The target is a MobA-like NTP transferase domain-containing protein from Synechococcales.

Target sequence: MSPLHRDSSPLLSACVLSGGLSRRMGRDKALLPHHSHPTWLEHISALLLQLHLPVQVLTRHREHLQLQQRLPTVKVQLEPPPWRGPLQGMARVLPRDGNFALFTAPVDMPRLQCSDLQEILWAWQDNTDEAVIASDGNRLQPLLGIYPGGPGQHSSMLEVLNCANGCWMDWLEQIPYRSVRLRADRLLNCNRPADLKAVLP

Starting minibinder, 75 residues: MKINLSEKQILDFIALLANFFGVDLSDEEIKEEFKKLAEKSSLEDDFRKFLKEKLNIPDSLIDVFAEILEKQFKR

This is the structural model for those sequences.
């Protein structure tokens, strides 16, 4: 291995993907209360800050700007239309320079802990040329992972976005990646009222 | 704990933060502006000055971003 190719690890920043228009329970899930923080959005943002990363939140909801009052180093970025799903959002934030990588996390996993994010980080540090995606043992969770930047990664995203039904999984099949298995109870996507009773204070 | 950062590491982190804050600076522009800020001070002091003067990061947050750089390069 050439020392010049490894004289420093890629610089890592983080992006919380605050989700789309899920209004199943008539509430913005990002603003739901958490045991440790006022909102789910603040919870996941704080976890990423514990990893010593610059953190941004990509969102279409102006209410999320309030997070900056409590966490001043977090940049809340409003995603302009059109809103074509999470891959379009990813295309806006993934670094085009291969010396940088992006740690993404969704807002709807309120049981995540810092140790889960640390496991993803450790797995990625073993080979920083590959994306590392969380898995619960049954499914990949592609919104929770680390993705290397670079022009090739960006070009493959644009090719998928030009397809009528191109999605994140289509993109993932075009890039080198591996998965890290985490506890399934930590990765629970809370999408139903019953799920909320198990996680709300 | 001793932190030893190269000029290249500092310039790379400046580039990351410029992109993060939406400040349009090329690698060449960053190198040029960094040299203009350099005086008989340490690389860390020049880095902090760049964050304040060229990226407009508030004084209250400069130490936090500098700490992020230092800890990111230690892992």
């Amino acid at each position: 291995m050439s020392p010049l190719h490894r004289d420093s690890s890629p610089l890592l920043s983080a992006c919380v993907l605050s989700g789309g228009l899920s209004r199943r329970m008539g509430r913005d899930k990002a603003l739901l209360p958490h045991h440790s923080h006022p909102t789910w959005l603040e919870h996941i943002s704080a976890l990423l800050l514990q990893l010593h990363l610059p953190v941004q939140v990509l969102t279409r909801h102006r209410e999320h700007l309030q997070l900056q009052q409590r966490l001043p180093t977090v940049k809340v970025q409003l995603e302009p239309p059109p809103w074509r799903g999470p891959l379009q959002g990813m295309a806006r934030v993934l670094p085009r320079d291969g010396n940088f990588a992006l740690f993404t996390a969704p807002v709807d996993m309120p049981r995540l802990q810092c140790s889960d994010l640390q496991e993803i980080l450790w797995a990625w540090q073993d080979n920083t040329d590959e994306a590392v995606i969380a898995s619960d043992g049954n499914r990949l969770q592609p919104l929770l992972g680390i993705y290397p930047g670079g022009p090739g990664q960006h070009s493959s995203m644009l090719e998928v976005l030009n397809c009528a039904n191109g999605c994140w999984m289509d993109w993932l099949e075009q890039i080198p990646y591996r998965s890290v298995r985490l506890r399934a109870d930590r990765l629970l996507n809370c999408n139903r009222p019953a799920d909320l009773k198990a996680v709300l204070p | 704990m001793k932190i030893n950062l190269s000029e290249k590491q500092i310039l790379d982190f400046i580039a990351l933060l410029a992109n993060f804050f939406g400040v349009d600076l090329s690698d060449e522009e960053i190198k040029e502006e960094f040299k203009k800020l350099a005086e008989k001070s340490s690389l860390e002091d020049d880095f902090r000055k760049f964050l304040k003067e060229k990226l407009n990061i508030p004084d209250s947050l400069i130490d936090v971003f500098a700490e992020i750089l230092e800890k990111q390069f230690k892992r």

Every structure and every effect on binding described here comes from computation, not from an experiment.

Is predicted binding up, down or flat after the binder substitution L61I? Down, by a lot. In the starting design, our first baseline, L61 on helix 4 rests against the target's P72 and T73. Isoleucine is just as hydrophobic but branches closer to the backbone, and the candidate cannot be placed reliably on the target. Shape may matter here as much as greasiness.

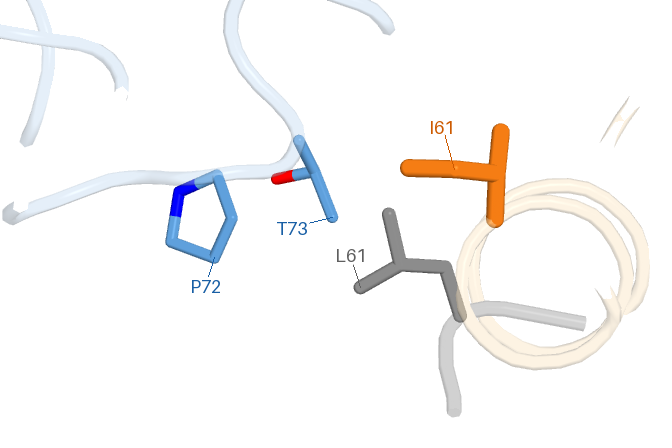
L61I beside target P72 and T73, with the old side chain in gray, the new one in orange and target residues in blue. Each close-up shows one of several predicted models, with close polar atoms joined by dashes; some don't hold up in repeat predictions, and the text doesn't count them.

What's the predicted binding outcome of F65K? A large reduction. F65, also on helix 4, lies against target T73, and with lysine there no dependable complex emerges. A likely reason is that a flexible, charged side chain is a poor replacement for a ring that covers part of the target's surface.

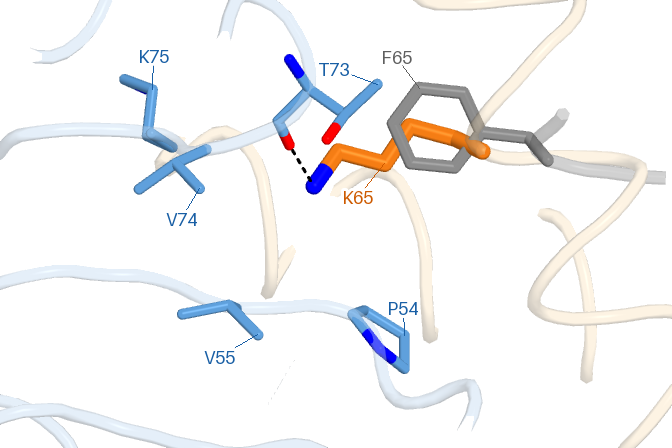
F65K with target P54, V55, T73, V74 and K75.

True or false: F65P weakens predicted binding. True, and severely. The ring that meets target T73 is gone again, and the binder's position becomes uncertain. Proline also lacks the backbone NH that a helix uses for hydrogen bonding, so it may distort helix 4 as well.

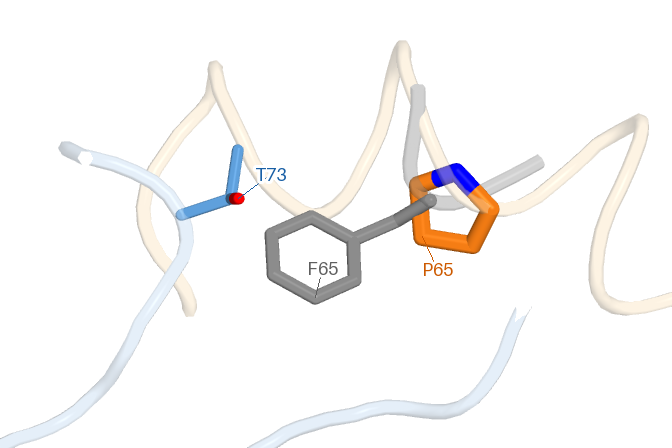
F65P next to target T73.

Keep or toss L16E? Toss; modelled binding is far worse. L16 on helix 1 nestles against the target's L11 and F100, both nonpolar, while the glutamate version has no clear binding mode. Burying a carboxylate there would probably strip away its water and offer little in return.

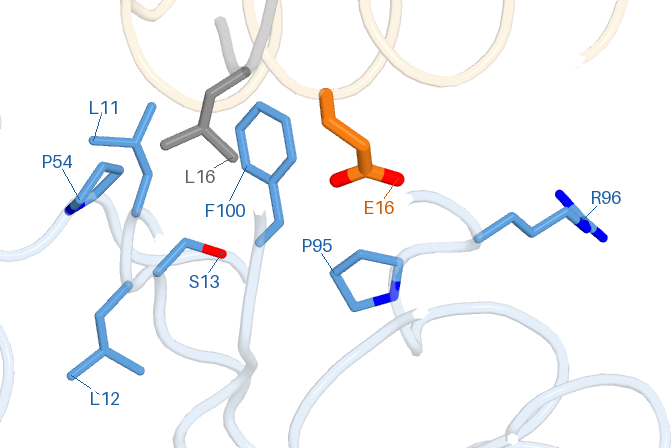
L16E among target residues including L11, P54 and F100.

What verdict would you give S6N/A18I/F21N/E29Q? Unfavourable; predicted binding falls steeply. Of the original residues, only F21 on helix 1 reaches the target, grazing K75, whereas S6, A18 and E29 have no consistent partner there. The candidate yields no trustworthy complex, and such sparse contacts neither explain the loss nor single out a substitution.

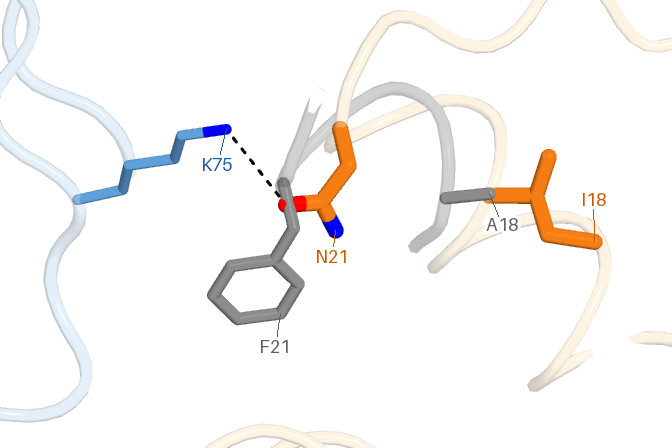
F21N and A18I, shown with target K75.

Does F20D send computed binding up, down or nowhere? Sharply down. F20 on helix 1 spreads across target P54, V55, Q56 and K75, and makes a backbone hydrogen bond to that lysine. With aspartate, the binder has no settled placement. A negative charge near a lysine can look attractive, but this site seems to need the broad nonpolar face of a ring.

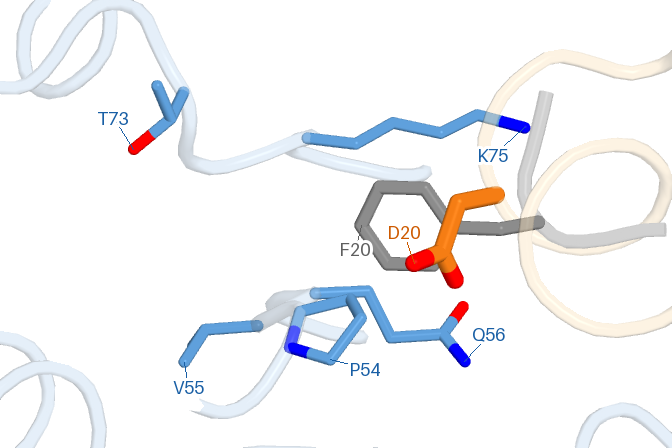
F20D overlaid on the earlier design's pose, near target P54, V55, Q56 and K75.

What does K8Q/D12L/L16F/F21Y do to predicted binding? It brings an improvement, and this candidate becomes the baseline. All four substitutions are on helix 1. Where D12 only skims target L11 and F100, leucine sits firmly against both and against N99. F16 keeps the old leucine's contacts with target L11 and F100 and adds L12, S13 and P54.

Positions 8 and 21 still just brush target D7 and K75, respectively, while the binder's F65 picks up target P54. Fuller coverage of a nonpolar patch plausibly explains the gain, though no substitution can claim it alone.

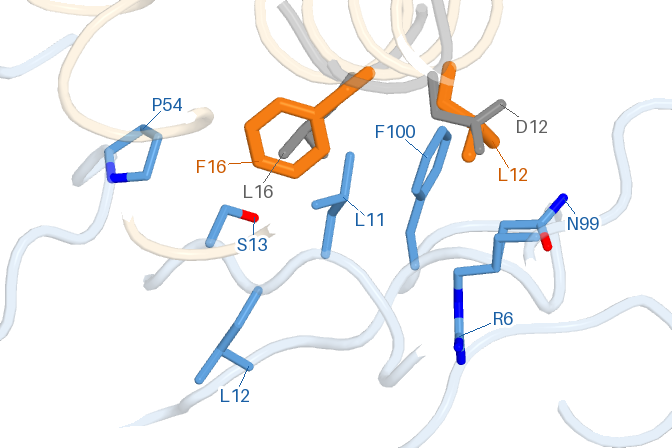
L16F and D12L with target residues including L11, S13, P54, N99 and F100.

True or false: Q8K/D27L/K49I/F65Y is predicted to make a weaker binder. True, much weaker. Position 8 loses its faint touch on target D7, and Y65 only grazes T73 where F65 rests on P54. Positions 27 and 49, on helices 2 and 3, have no lasting target contact before or after. Elsewhere, binder F13 gains target L11, but F16 lets go of target L12 and N19 of target F100. Helix 1 may be sitting differently, and the cause cannot be pinned on one change.

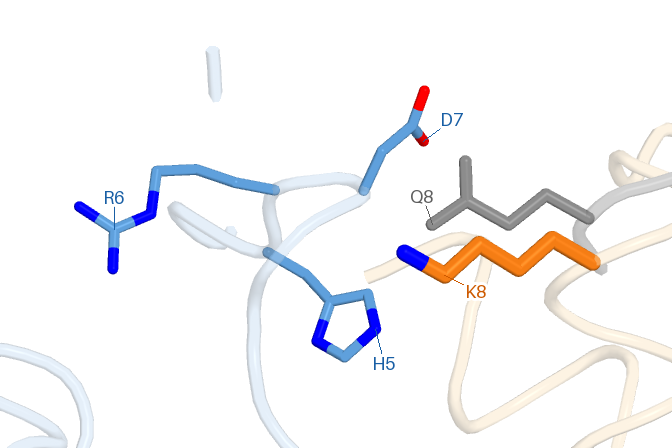
Q8K near target H5, R6 and D7.

Is Q8K/F16L/N19Q/L61K one to keep or toss? Toss; expected binding worsens greatly. The smaller L16 gives up target L12 and F100, and Q19 leaves F100 for a glancing contact with V93. K61 trades leucine's packing against target P72 and T73 for a hydrogen bond to the P72 backbone. K8 does reach target L4 and the backbone of H5, and binder F20 moves its backbone hydrogen bond from target K75 to Q77. The new contacts apparently cannot repay the lost packing.

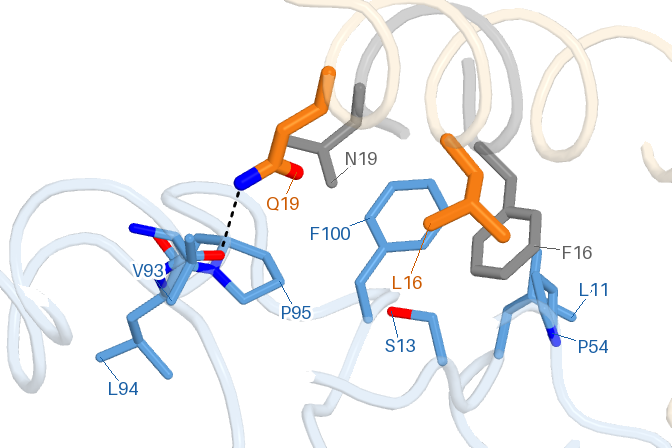
F16L and N19Q with target residues including L11, P54, V93 and F100.

What's the verdict on N19F/F65M/Q72F/R75L? Unfavourable, with a large drop in predicted binding and no reliable bound arrangement. In the baseline, N19 meets target F100, F65 meets P54, and the terminal R75 lightly touches L121 and Q125. Q72 on helix 4 hydrogen bonds to the backbone of target L12 and H52. A phenylalanine side chain cannot make those bonds, which is one possible cause among the four changes.

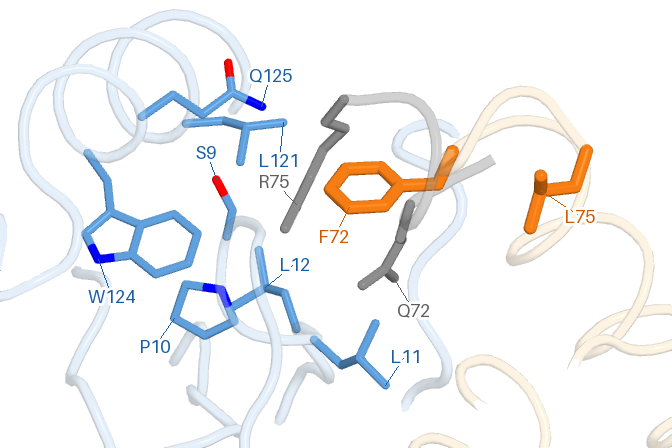
Q72F and R75L overlaid on the earlier design's pose, with target residues including L11, L12, L121 and Q125.

Up, down or flat for modelled binding after F13G/F65Y? Up, by a lot, making this the new baseline. F13 on helix 1 has no steady hold on the target, and glycine there just brushes target L11. Position 65 goes from resting on target P54 to skimming P54 and T73, and binder F20 loses its backbone hydrogen bond to target K75.

These contacts don't explain the gain. Removing a bulky ring might let the helices settle differently, but that is conjecture. F65Y also appears in a much poorer candidate above, so the accompanying changes evidently matter.

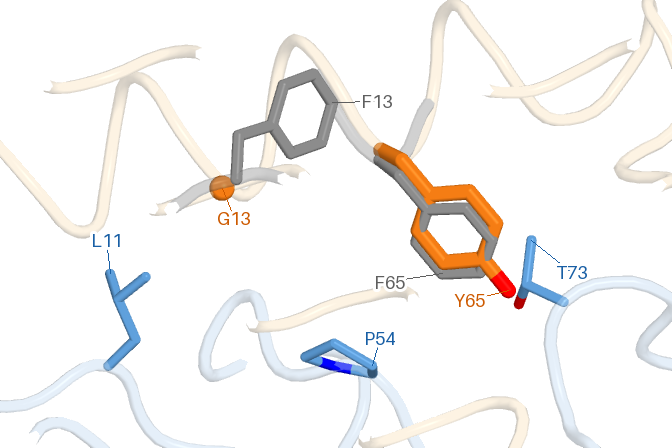
F65Y and F13G with target L11, P54 and T73.

How does predicted binding respond to F16V/R75W? With a large reduction. F16 spans target L11, L12, S13, P54 and F100, and in this baseline R75 leans on target Q125. The candidate finds no convincing fit. Valine is probably too short to bridge the same patch, although the tryptophan may share the blame.

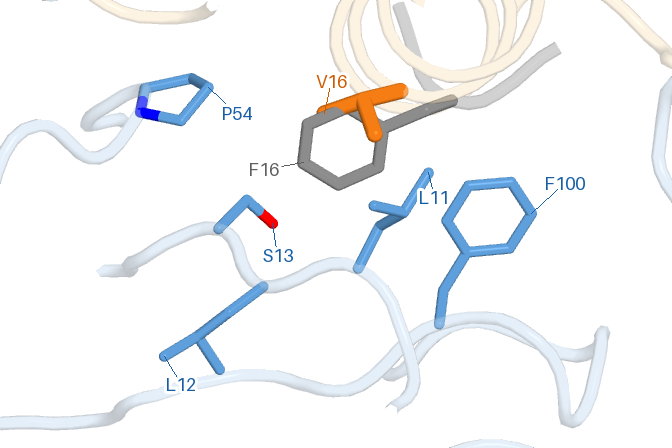
F16V amid target L11, L12, S13, P54 and F100.

True or false: F20Q/F73V lowers computed binding. True, and by a wide margin. F20 covers target S13, P54, V55, Q56 and K75, while F73 on helix 4 contacts target L11. With one ring made polar and the other cut down to valine, the binder's placement is unresolved. The result agrees with F20D, though the two substitutions cannot be separated here.

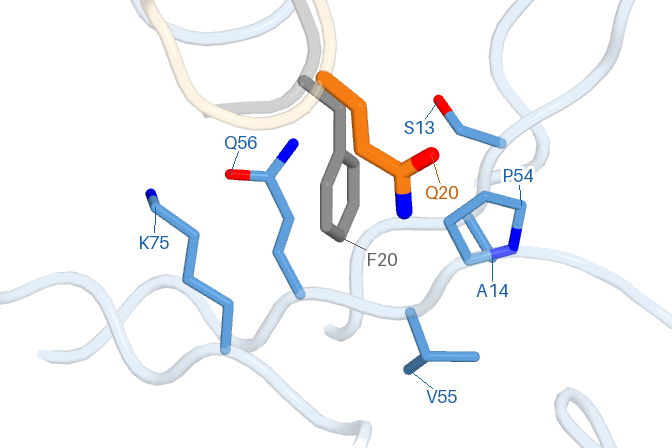
F20Q overlaid on the earlier design's pose, with target residues including S13, P54, Q56 and K75.

Would you keep or toss L12D? Either; predicted binding is about the same, so the baseline retains leucine. The binder's L12 lies against target R6, L11, N99 and F100, whereas aspartate hardly reaches L11. Visible contacts can evidently be dispensable. This also hints that D12L was not the main source of the earlier gain, though the surrounding sequence has since changed.

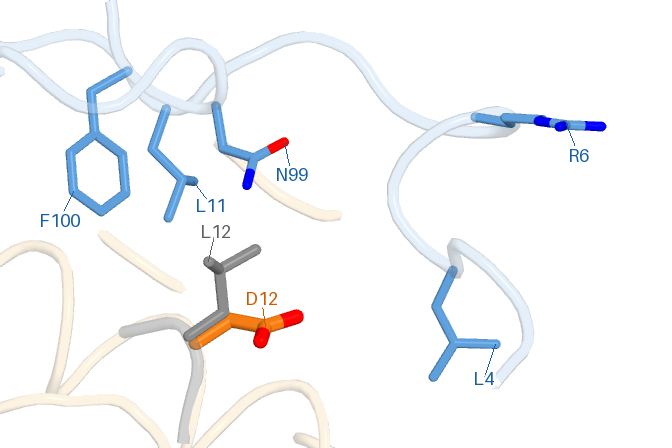
L12D with target L4, R6, L11, N99 and F100.

How would you judge N19L/Y21Q/E28M/L61Y? Unfavourably; modelled binding goes far down, and no credible complex remains. In the baseline, N19 sits against target F100, Y21 against K75, and L61 against P72 and T73, while E28 on helix 2 grazes M1 and S2. Given the result for L61I, a bulky tyrosine at 61 is a reasonable suspect, but so is the loss of the ring at 21.

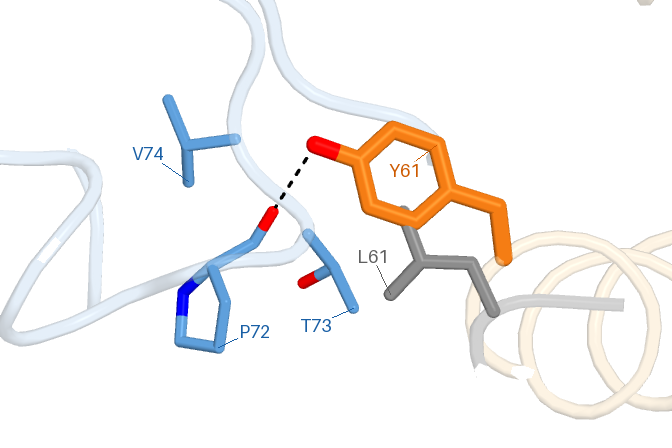
L61Y beside target P72, T73 and V74.

Does predicted binding rise, fall or hold after Y65E? It falls heavily. Y65 makes only light contact with target P54 and T73, yet glutamate leaves the binder without a well-defined position. Both a positive and a negative charge have now fared badly here, suggesting that the ring's bulk helps seat helix 4 or supports the binder's own fold.

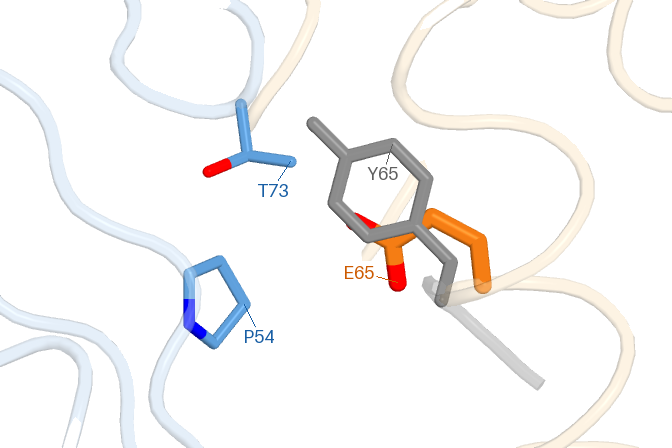
Y65E overlaid on the earlier design's pose, near target P54 and T73.

What's the computed binding outcome of D46A? An improvement, and it joins the baseline. Position 46 is on helix 3, and neither residue there makes sustained contact with the target. The one new interaction is elsewhere, a hydrogen bond from binder D27 to target S2. Alanine favours helices more than aspartate does, so the benefit may come indirectly through a steadier fold.

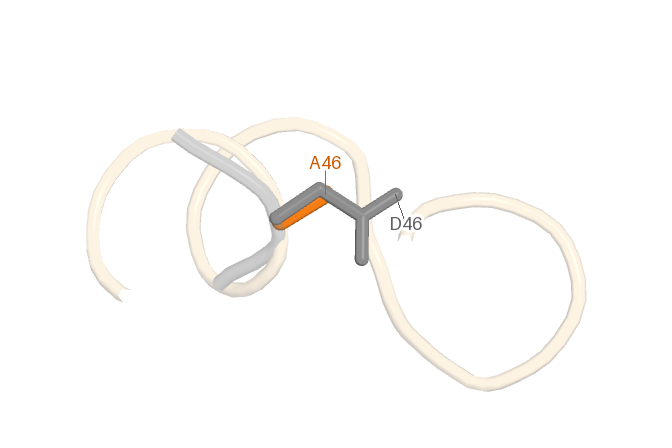
D46A, with no target residue close enough to be drawn.

True or false: L12D/F20L/L61Q/Q72R weakens expected binding. True, drastically, and the bound arrangement becomes uncertain. L12D alone made little difference earlier, which points toward the other three. Leucine offers less surface than F20 to the target patch around P54, glutamine puts a polar group where L61 meets target T73, and arginine may not reproduce Q72's hydrogen bonds to the backbone of target L12 and H52.

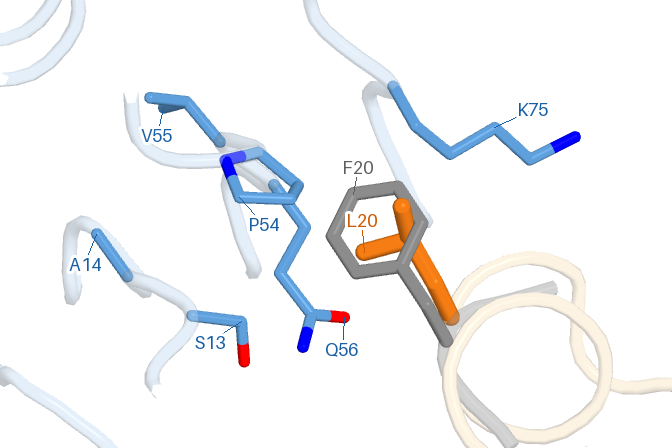
F20L with target S13, A14, P54, V55, Q56 and K75.

The best design overall is the baseline carrying K8Q/D12L/F13G/L16F/F21Y/D46A/F65Y, which is predicted to bind far better than the start.

Final sequence: MKINLSEQQILLGIAFLANFYGVDLSDEEIKEEFKKLAEKSSLEDAFRKFLKEKLNIPDSLIDVYAEILEKQFKR

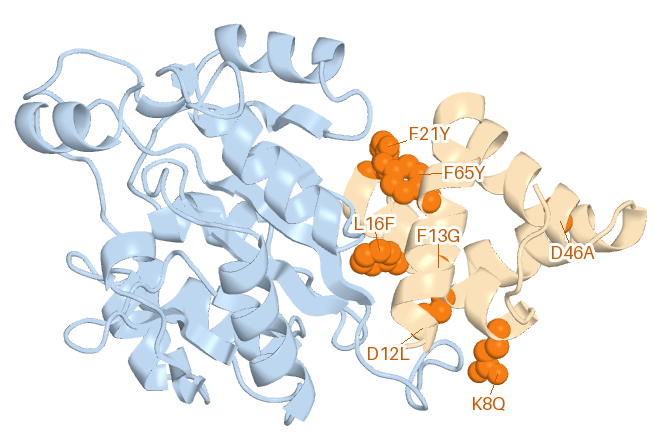
The whole final complex, with the target in pale blue, the binder in pale orange and side chains that differ from the start as orange spheres.

For this target, the predictions favour a largely nonpolar face built from helices 1 and 4. On helix 1, they prefer phenylalanine at 16, bridging target L11, P54 and F100, and at 20, covering target P54 through Q56 and K75. Binder N19 and Y21 flank these rings, against target F100 and K75.

On helix 4, they favour leucine at 61 against target T73, an aromatic ring at 65 near P54, and a glutamine at 72 that can hydrogen bond to the target backbone, though Q72 is only ever changed alongside other residues. Binder V64, I68, K71 and F73 complete that face without having been tested individually. Position 12 accepts leucine or aspartate, glycine at 13 does well together with Y65, and alanine at 46 helps from outside the interface.

The changes to avoid are charges at 16, 20 or 65, proline at 65, and even the modest switch to isoleucine at 61. Every candidate that shrinks the ring at 16 or 20 is also predicted to bind far worse.